The target is a bacterial ferritin/DPS domain-containing protein.

Target sequence: MNKNDAKASQTLLNDILANESVLLMQTLNYHWNLVGPEFHDYHLLFDKQYKEIFEHMDDIAERVRAVQGVALGSFKNILSLATLHEDTGKTPNPKQMIVNLLKQYEKLIEQIREAIAALDKKSTDFGTINFLEDLIMQHEKTAWMLRSLATK

Starting minibinder sequence: PSPEERAALRAEYDRLFARAMRVFMRLADLYQRGLADGNAEYDRLDAEYGELVMQTRAIRHKLRQ

Folding the sequences together gives this model.
């Protein structure tokens, strides 16, 4: 794999990692501050989700190393790449938490889809394409579950 | 690994993961407040988070064997 393909993969992977990190922050915040009648079901759901997000972040970071062999910079440098925004101010109610997370997952899925498309056009890094195809499918499953809860 | 070794690895992972999440959220708070630059607490937590990520990754690999 040439240096340009490796650099393109690293850039796209780091952009996705940054947004996964924002999603982790948002999901943990909701998990810790959840109150109300949905507490039991949503608390378990959010617990599962933030654990999965952490594993995705770990897998992305390992993929970056696999294409460059270089660890990323500090925590703040990764977060500076994020384009997703978590809510500020008052904590949303549980139904709004579901809607907010769904919206974030949909944006992240679109970002990953665009990354796959960009690599497919001009890169020989088939390993990263395959990795991202697996990642997007996992996020699509989570979005489907959130969408089902949001329509209630 | 044996069933007993797997149980020990899972318990260790859970402890390290819980600490990693607390450190992650503290780092995030400091970053969002503009307190990440020139901050000794941030620097110590950043290093700790990196170590916790490596440790949890190593345990995940052992559990997959």
């Amino acid at each position: 794999m040439n240096k340009n393909d490796a650099k393109a993969s690293q850039t796209l992977l780091n952009d996705i990692l940054a947004n996964e990190s924002v999603l982790l922050m948002q999901t943990l915040n909701y998990h810790w501050n959840l109150v109300g009648p949905e507490f039991h079901d949503y608390h378990l759901l959010f617990d599962k989700q933030y654990k999965e997000i952490f594993e995705h972040m770990d897998d992305i970071a390992e993929r970056v190393r696999a294409v460059q062999g270089v660890a990323l910079g500090s925590f703040k440098n990764i977060l500076s790449l994020a384009t997703l925004h978590e809510d500020t101010g008052k904590t949303p109610n549980p139904k709004q938490m579901i809607v907010n997370l769904l919206k974030q997952y949909e944006k992240l899925i679109e970002q990953i889809r665009e990354a796959i498309a960009a690599l497919d056009k001009k890169s020989t890094d088939f390993g990263t394409i395959n990795f991202l195809e697996d990642l997007i499918m996992q996020h699509e499953k989570t979005a489907w579950m959130l969408r089902s809860l949001a329509t209630k | 690994p044996s069933p007993e070794e797997r149980a020990a690895l899972r318990a260790e992972y859970d402890r390290l993961f819980a600490r990693a999440m607390r450190v992650f959220m503290r780092l995030a708070d400091l970053y969002q407040r503009g307190l990440a630059d020139g901050n000794a607490e941030y620097d110590r937590l950043d290093a700790e988070y990196g170590e916790l990520v490596m440790q949890t990754r190593a345990i995940r690999h052992k559990l997959r064997q």

All structures and binding outcomes here come from computed models of the complex, not from measurements.

## Design 1

The binder gets glutamate in place of Met25 and tyrosine in place of His61. The methionine, on the first helix, lies against target Met25, Leu28, Asn29 and Trp32; the histidine, on the second, hydrogen-bonds to target Glu62. How does this compare with the start?

Result: Predicted affinity is far lower, so the start remains the current lead. The glutamate keeps only target Trp32, and the tyrosine has no stable partner. A charge probably suits this largely nonpolar patch poorly, though either replacement could contribute.

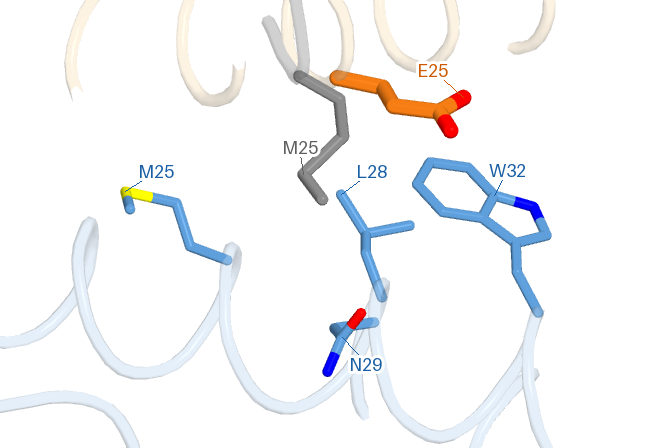
Glutamate (orange) in place of binder Met25 (gray), with target Met25, Leu28, Asn29 and Trp32 in blue. Dashes in these pictures mark polar contacts in a single prediction; the text counts only contacts that most of the models share.

## Design 2

What about leucine in place of binder Met25, with arginine in place of Asp46, which hydrogen-bonds from the second helix to the backbone of target Phe75?

Result: The pair gives much lower predicted affinity. The binder cannot be placed reliably on the target, so no contacts explain the loss.

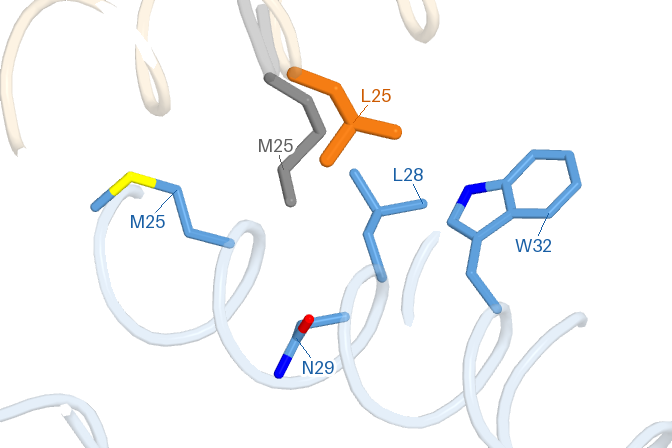
Leucine in place of binder Met25, beside target Met25, Leu28, Asn29 and Trp32.

## Design 3

The first helix takes isoleucine in place of Met21, phenylalanine in place of Met25 and leucine in place of Gln32. Met21 nestles among target Leu24, Leu28, Tyr50 and Phe54, while Gln32 hydrogen-bonds to target Glu86. What follows?

Result: Predicted affinity is far lower, and the binding arrangement is uncertain. Flexible methionines may fit where branched or rigid side chains cannot, but that is conjecture.

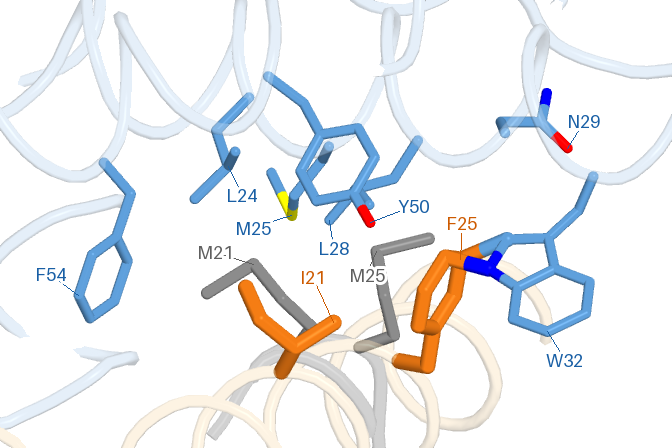
Isoleucine and phenylalanine in place of binder Met21 and Met25, near target Leu24, Leu28, Trp32, Tyr50 and Phe54.

## Design 4

Binder Phe17, on the first helix, rests against target Tyr50, Lys51 and Phe54. What happens with tyrosine in place of Phe17 and phenylalanine in place of binder Met25?

Result: Again predicted affinity is much lower, with no dependable model of the complex. Every design so far replaces binder Met25, which suggests that it matters, although it never changes alone.

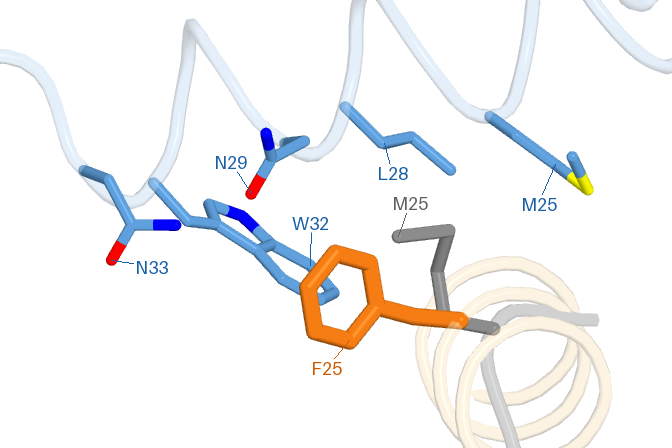
Phenylalanine in place of binder Met25, with target Met25, Leu28, Asn29, Trp32 and Asn33.

## Design 5

The first helix receives lysine in place of Phe17, tryptophan in place of Leu27 and methionine in place of Ala28. Leu27 and Ala28 both touch target Phe75, and Ala28 also meets target Met25. How does this design fare?

Result: Its predicted affinity is far lower. The lysine keeps target Phe54 and pairs with Asp58, the tryptophan covers target Met25, Phe75 and Leu79, and the methionine meets target Met25 and Asn29. The binder shifts, and its Phe24, Met25 and Tyr31 lose contacts, perhaps because of the added bulk.

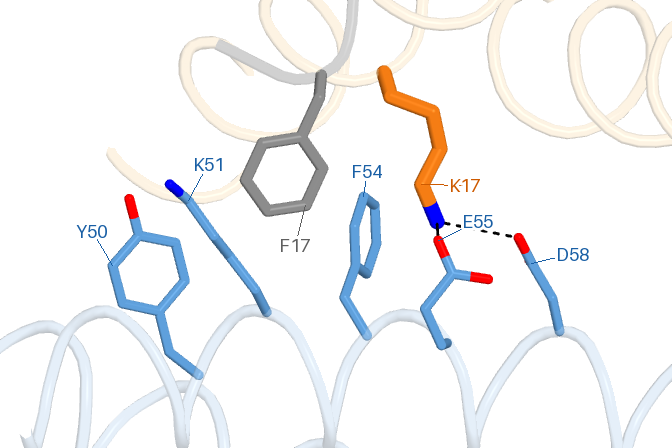
Lysine in place of binder Phe17, with target Tyr50, Lys51, Phe54, Glu55 and Asp58.

## Design 6

Binder Ser2 sits in a loop without a lasting target contact, and Gln32 hydrogen-bonds to target Glu86. What comes of glycine in place of Ser2 and arginine in place of Gln32?

Result: Predicted affinity is higher, and this design becomes the current lead. Arg32 lies against target Glu86 and forms a salt bridge, a likelier source of the gain than the glycine, which has no partner. The backbone of binder Ala36 also bonds to target Lys76, and binder Asp46 meets target Ser74.

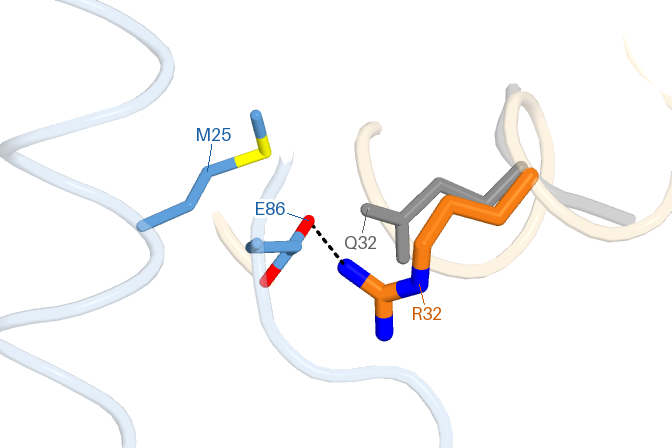
Arginine in place of binder Gln32, near target Met25 and Glu86.

## Design 7

On the second helix, Thr56 grazes target Phe54, and Arg64 forms a salt bridge with target Asp59. What do phenylalanine in place of Thr56 and asparagine in place of Arg64 do?

Result: They leave predicted affinity lower than the current lead's. The ring reaches target Phe54 and Glu55, but the salt bridge disappears, as do the recent contacts with target Ser74 and Lys76. Together, these losses may outweigh the added packing.

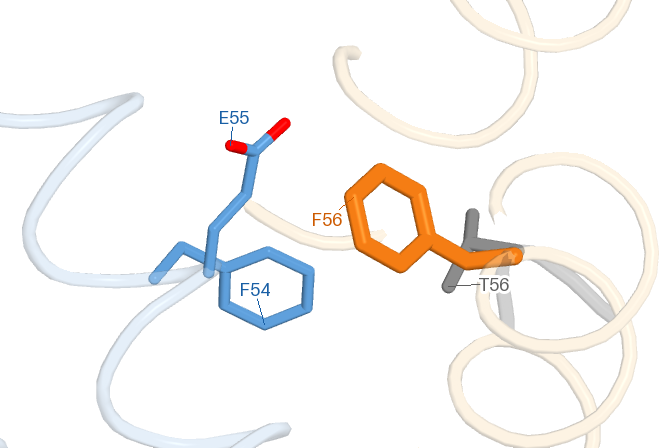
Phenylalanine in place of binder Thr56, beside target Phe54 and Glu55.

## Design 8

Tyr42, on the second helix, leans on target Lys76 and hydrogen-bonds to its backbone. How does the binder respond to phenylalanine in place of Tyr42, with glutamine in place of Phe17?

Result: Predicted affinity is lower. Phe42 touches target Phe75 and Lys76 without the hydrogen bond, while Gln17 keeps target Lys51 and Phe54 but loses Tyr50. Binder Met25 and Ala28 also lose contacts. A polar amide may be a poor match for the target's aromatic rings.

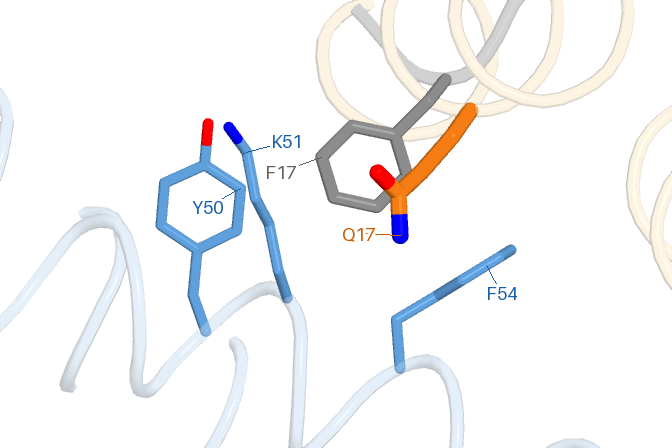
Glutamine in place of binder Phe17, with target Tyr50, Lys51 and Phe54.

## Design 9

Suppose phenylalanine in place of binder Tyr42 comes instead with isoleucine in place of Phe17 and lysine in place of Arg64, the partner of target Asp59. What then?

Result: Predicted affinity is about the same, and the current lead stays. Ile17 touches only target Phe54, Lys64 has no regular partner, and binder Tyr13 gains a hydrogen bond to target Glu55. Comparison with design 8 suggests that position 17 prefers a nonpolar side chain, though position 64 differs too.

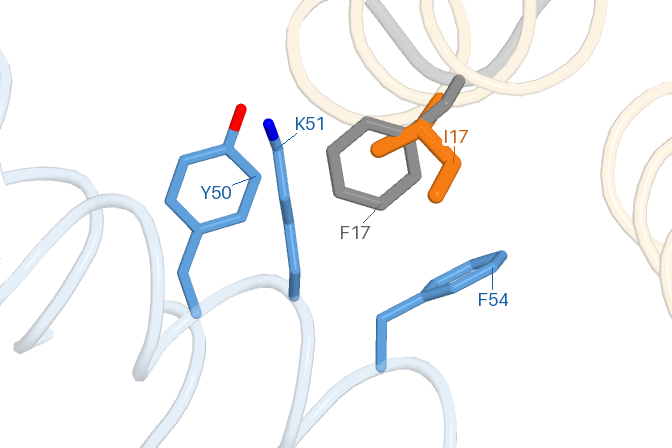
Isoleucine in place of binder Phe17, with target Tyr50, Lys51 and Phe54.

## Design 10

The binder takes valine in place of Phe17, glutamate in place of Asp37 and serine in place of Asp46. Asp37, in the connecting loop, pairs with target Lys76; Asp46 contacts target Ser74 and Phe75. Which way does the prediction go?

Result: Predicted affinity is higher, and all three replacements join the current lead. Val17 touches target Phe54, Glu37 only brushes target Ser74, and Ser46 has no stable contact. Binder Ala36 and Tyr42 release target Lys76, while binder Tyr13 bonds to target Glu55 and binder Tyr31 gains target Phe75. With so much lost, the contacts do not readily explain the improvement.

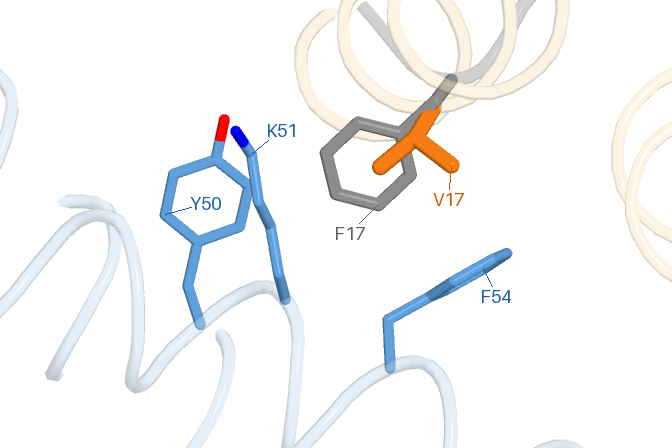
Valine in place of binder Phe17, with target Tyr50, Lys51 and Phe54.

## Design 11

Asn39, in the binder's loop, has no lasting target contact, and His61 now only skims target Glu62. What is the effect of tyrosine in place of Asn39 and arginine in place of His61?

Result: Predicted affinity hardly moves, probably because neither new side chain engages the target. Neither is kept.

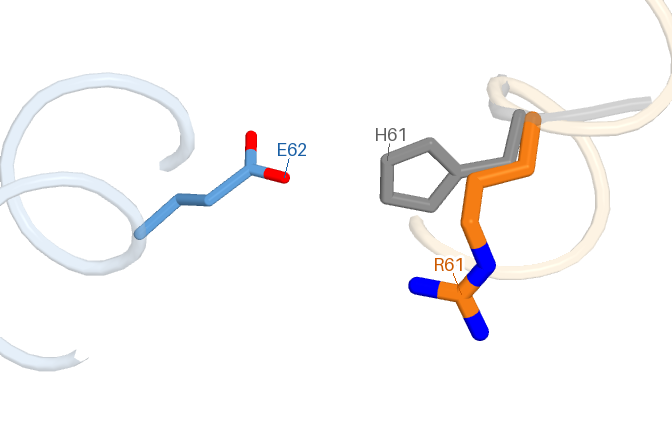
Arginine in place of binder His61, near target Glu62.

## Design 12

On the first helix, Tyr31 lies across target Phe75, Lys76 and Leu79, and Arg32 pairs with target Glu86. What about glutamate in place of Tyr31 and isoleucine in place of Arg32?

Result: This design has lower predicted affinity. Glu31 keeps the same neighbors and adds a hydrogen bond to the backbone of target Lys76, but Ile32 merely grazes target Leu79. The missing salt bridge is a plausible cause.

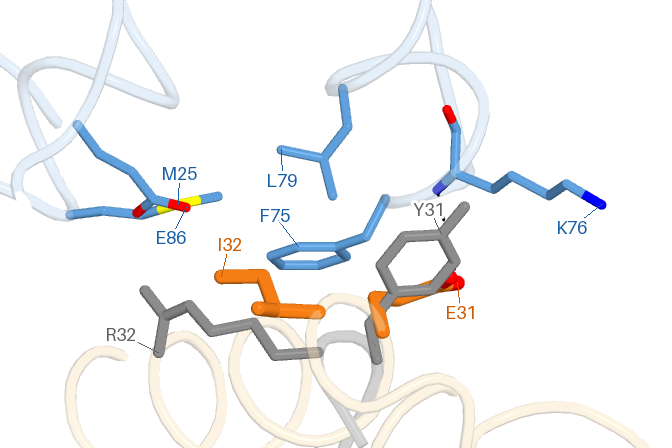
Glutamate and isoleucine in place of binder Tyr31 and Arg32, with target Phe75, Lys76, Leu79 and Glu86.

## Design 13

Binder Glu37 and Tyr42 lightly touch target Ser74 and Phe75, respectively. What follows from leucine in place of Arg32, phenylalanine in place of Glu37 and histidine in place of Tyr42?

Result: Predicted affinity is far lower. Phe37 rests on target Lys76, His42 finds no partner, and Leu32 scarcely reaches target Glu86. Binder Arg64 also releases target Asp59. Losing the charge at position 32 again seems costly, although the other replacements may add to the drop.

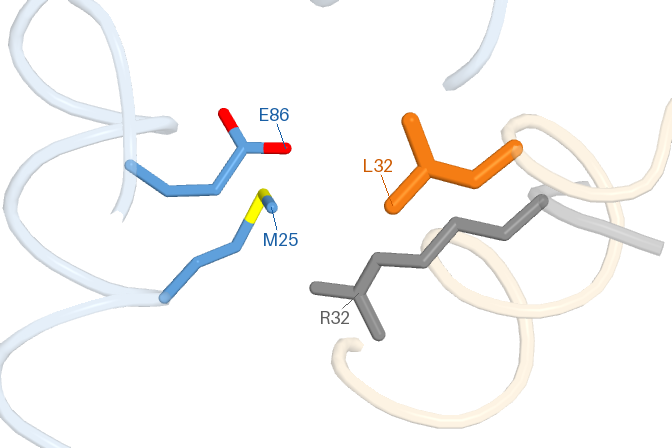
Leucine in place of binder Arg32, near target Met25 and Glu86.

## Design 14

Gly50, on the second helix, makes no regular target contact. How does the binder fare with alanine in place of Gly50 and, once more, arginine in place of His61?

Result: With predicted affinity essentially unchanged, the current lead stands. Binder Tyr42 settles against target Phe75, but neither new residue holds a contact, which may explain the indifference.

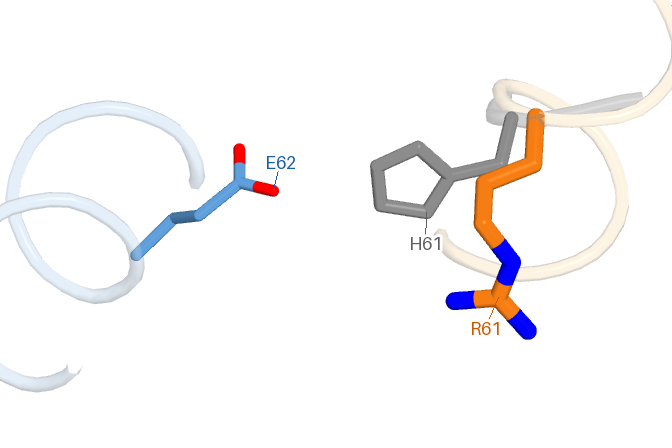
Arginine in place of binder His61, beside target Glu62.

## Design 15

The binder's helices receive asparagine in place of Arg10, alanine in place of Gly50 and arginine in place of Lys62. None of the old residues consistently touches the target. What happens?

Result: Predicted affinity stays level, and nothing is carried forward. The new residues are equally unengaged. Binder Arg64 loses its bridge to target Asp59, hinting that this pairing is dispensable.

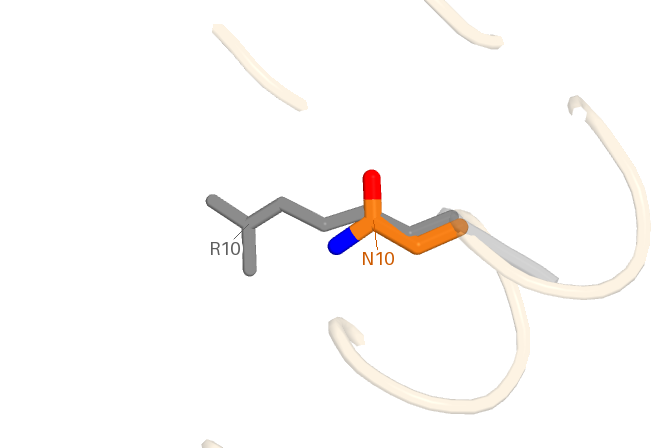
Asparagine in place of binder Arg10, with no target residue close enough to draw.

## Design 16

Arg22, on the first helix, lies against target Trp32, while Glu37 brushes target Ser74. What do lysine in place of Arg22 and aspartate in place of Glu37 bring?

Result: Predicted affinity is much the same, so the current lead remains. Lys22 preserves the contact with target Trp32, and Asp37 restores the salt bridge to target Lys76, which apparently adds little.

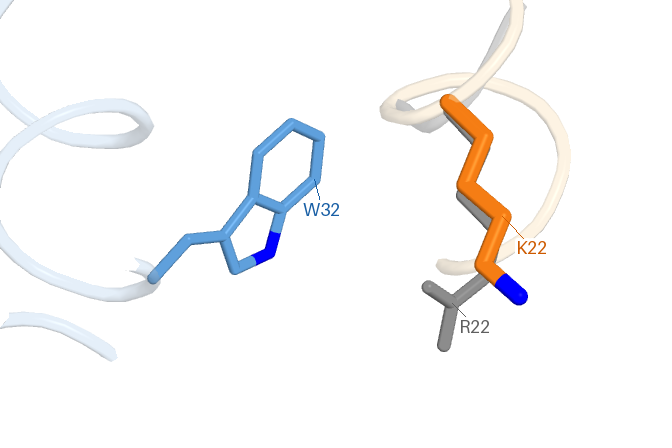
Lysine in place of binder Arg22, beside target Trp32.

## What the predictions favor

Design 10 is the best overall, with higher predicted affinity than the start and a confidently modelled interface. It carries Gly2, Val17, Arg32, Glu37 and Ser46.

Final sequence: PGPEERAALRAEYDRLVARAMRVFMRLADLYRRGLAEGNAEYDRLSAEYGELVMQTRAIRHKLRQ

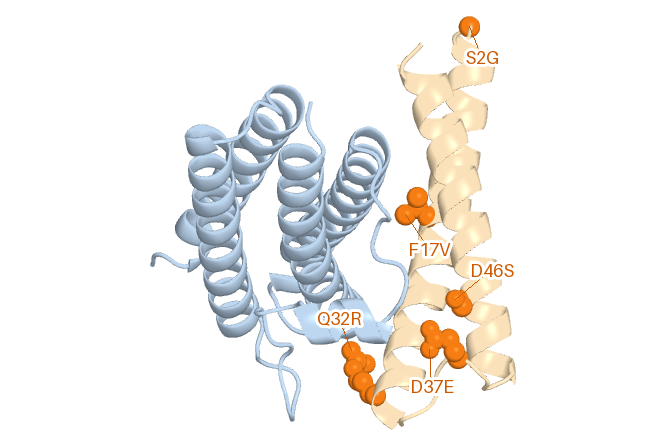
The final complex, with the target pale blue, the binder pale orange and side chains that differ from the start as orange spheres.

The predictions favor a nonpolar face on the binder's first helix. Met21, Phe24 and Met25 cover the target around Leu24, Met25 and Leu28, while binder Leu27, Ala28 and Tyr31 gather around target Phe75. At position 17, valine or isoleucine appears sufficient against target Phe54.

Around that core, positive side chains meet the target's acids. Arginine at position 32, opposite target Glu86, has the best support. Binder Arg57 and Arg60, never replaced, together pair with target Glu55, Asp58, Asp59 and Glu62.

The predictions argue against replacing binder Met25, removing the charge at 32, enlarging 27 and 28, or putting a polar side chain at 17. Since every design combines replacements, each of these preferences remains an inference.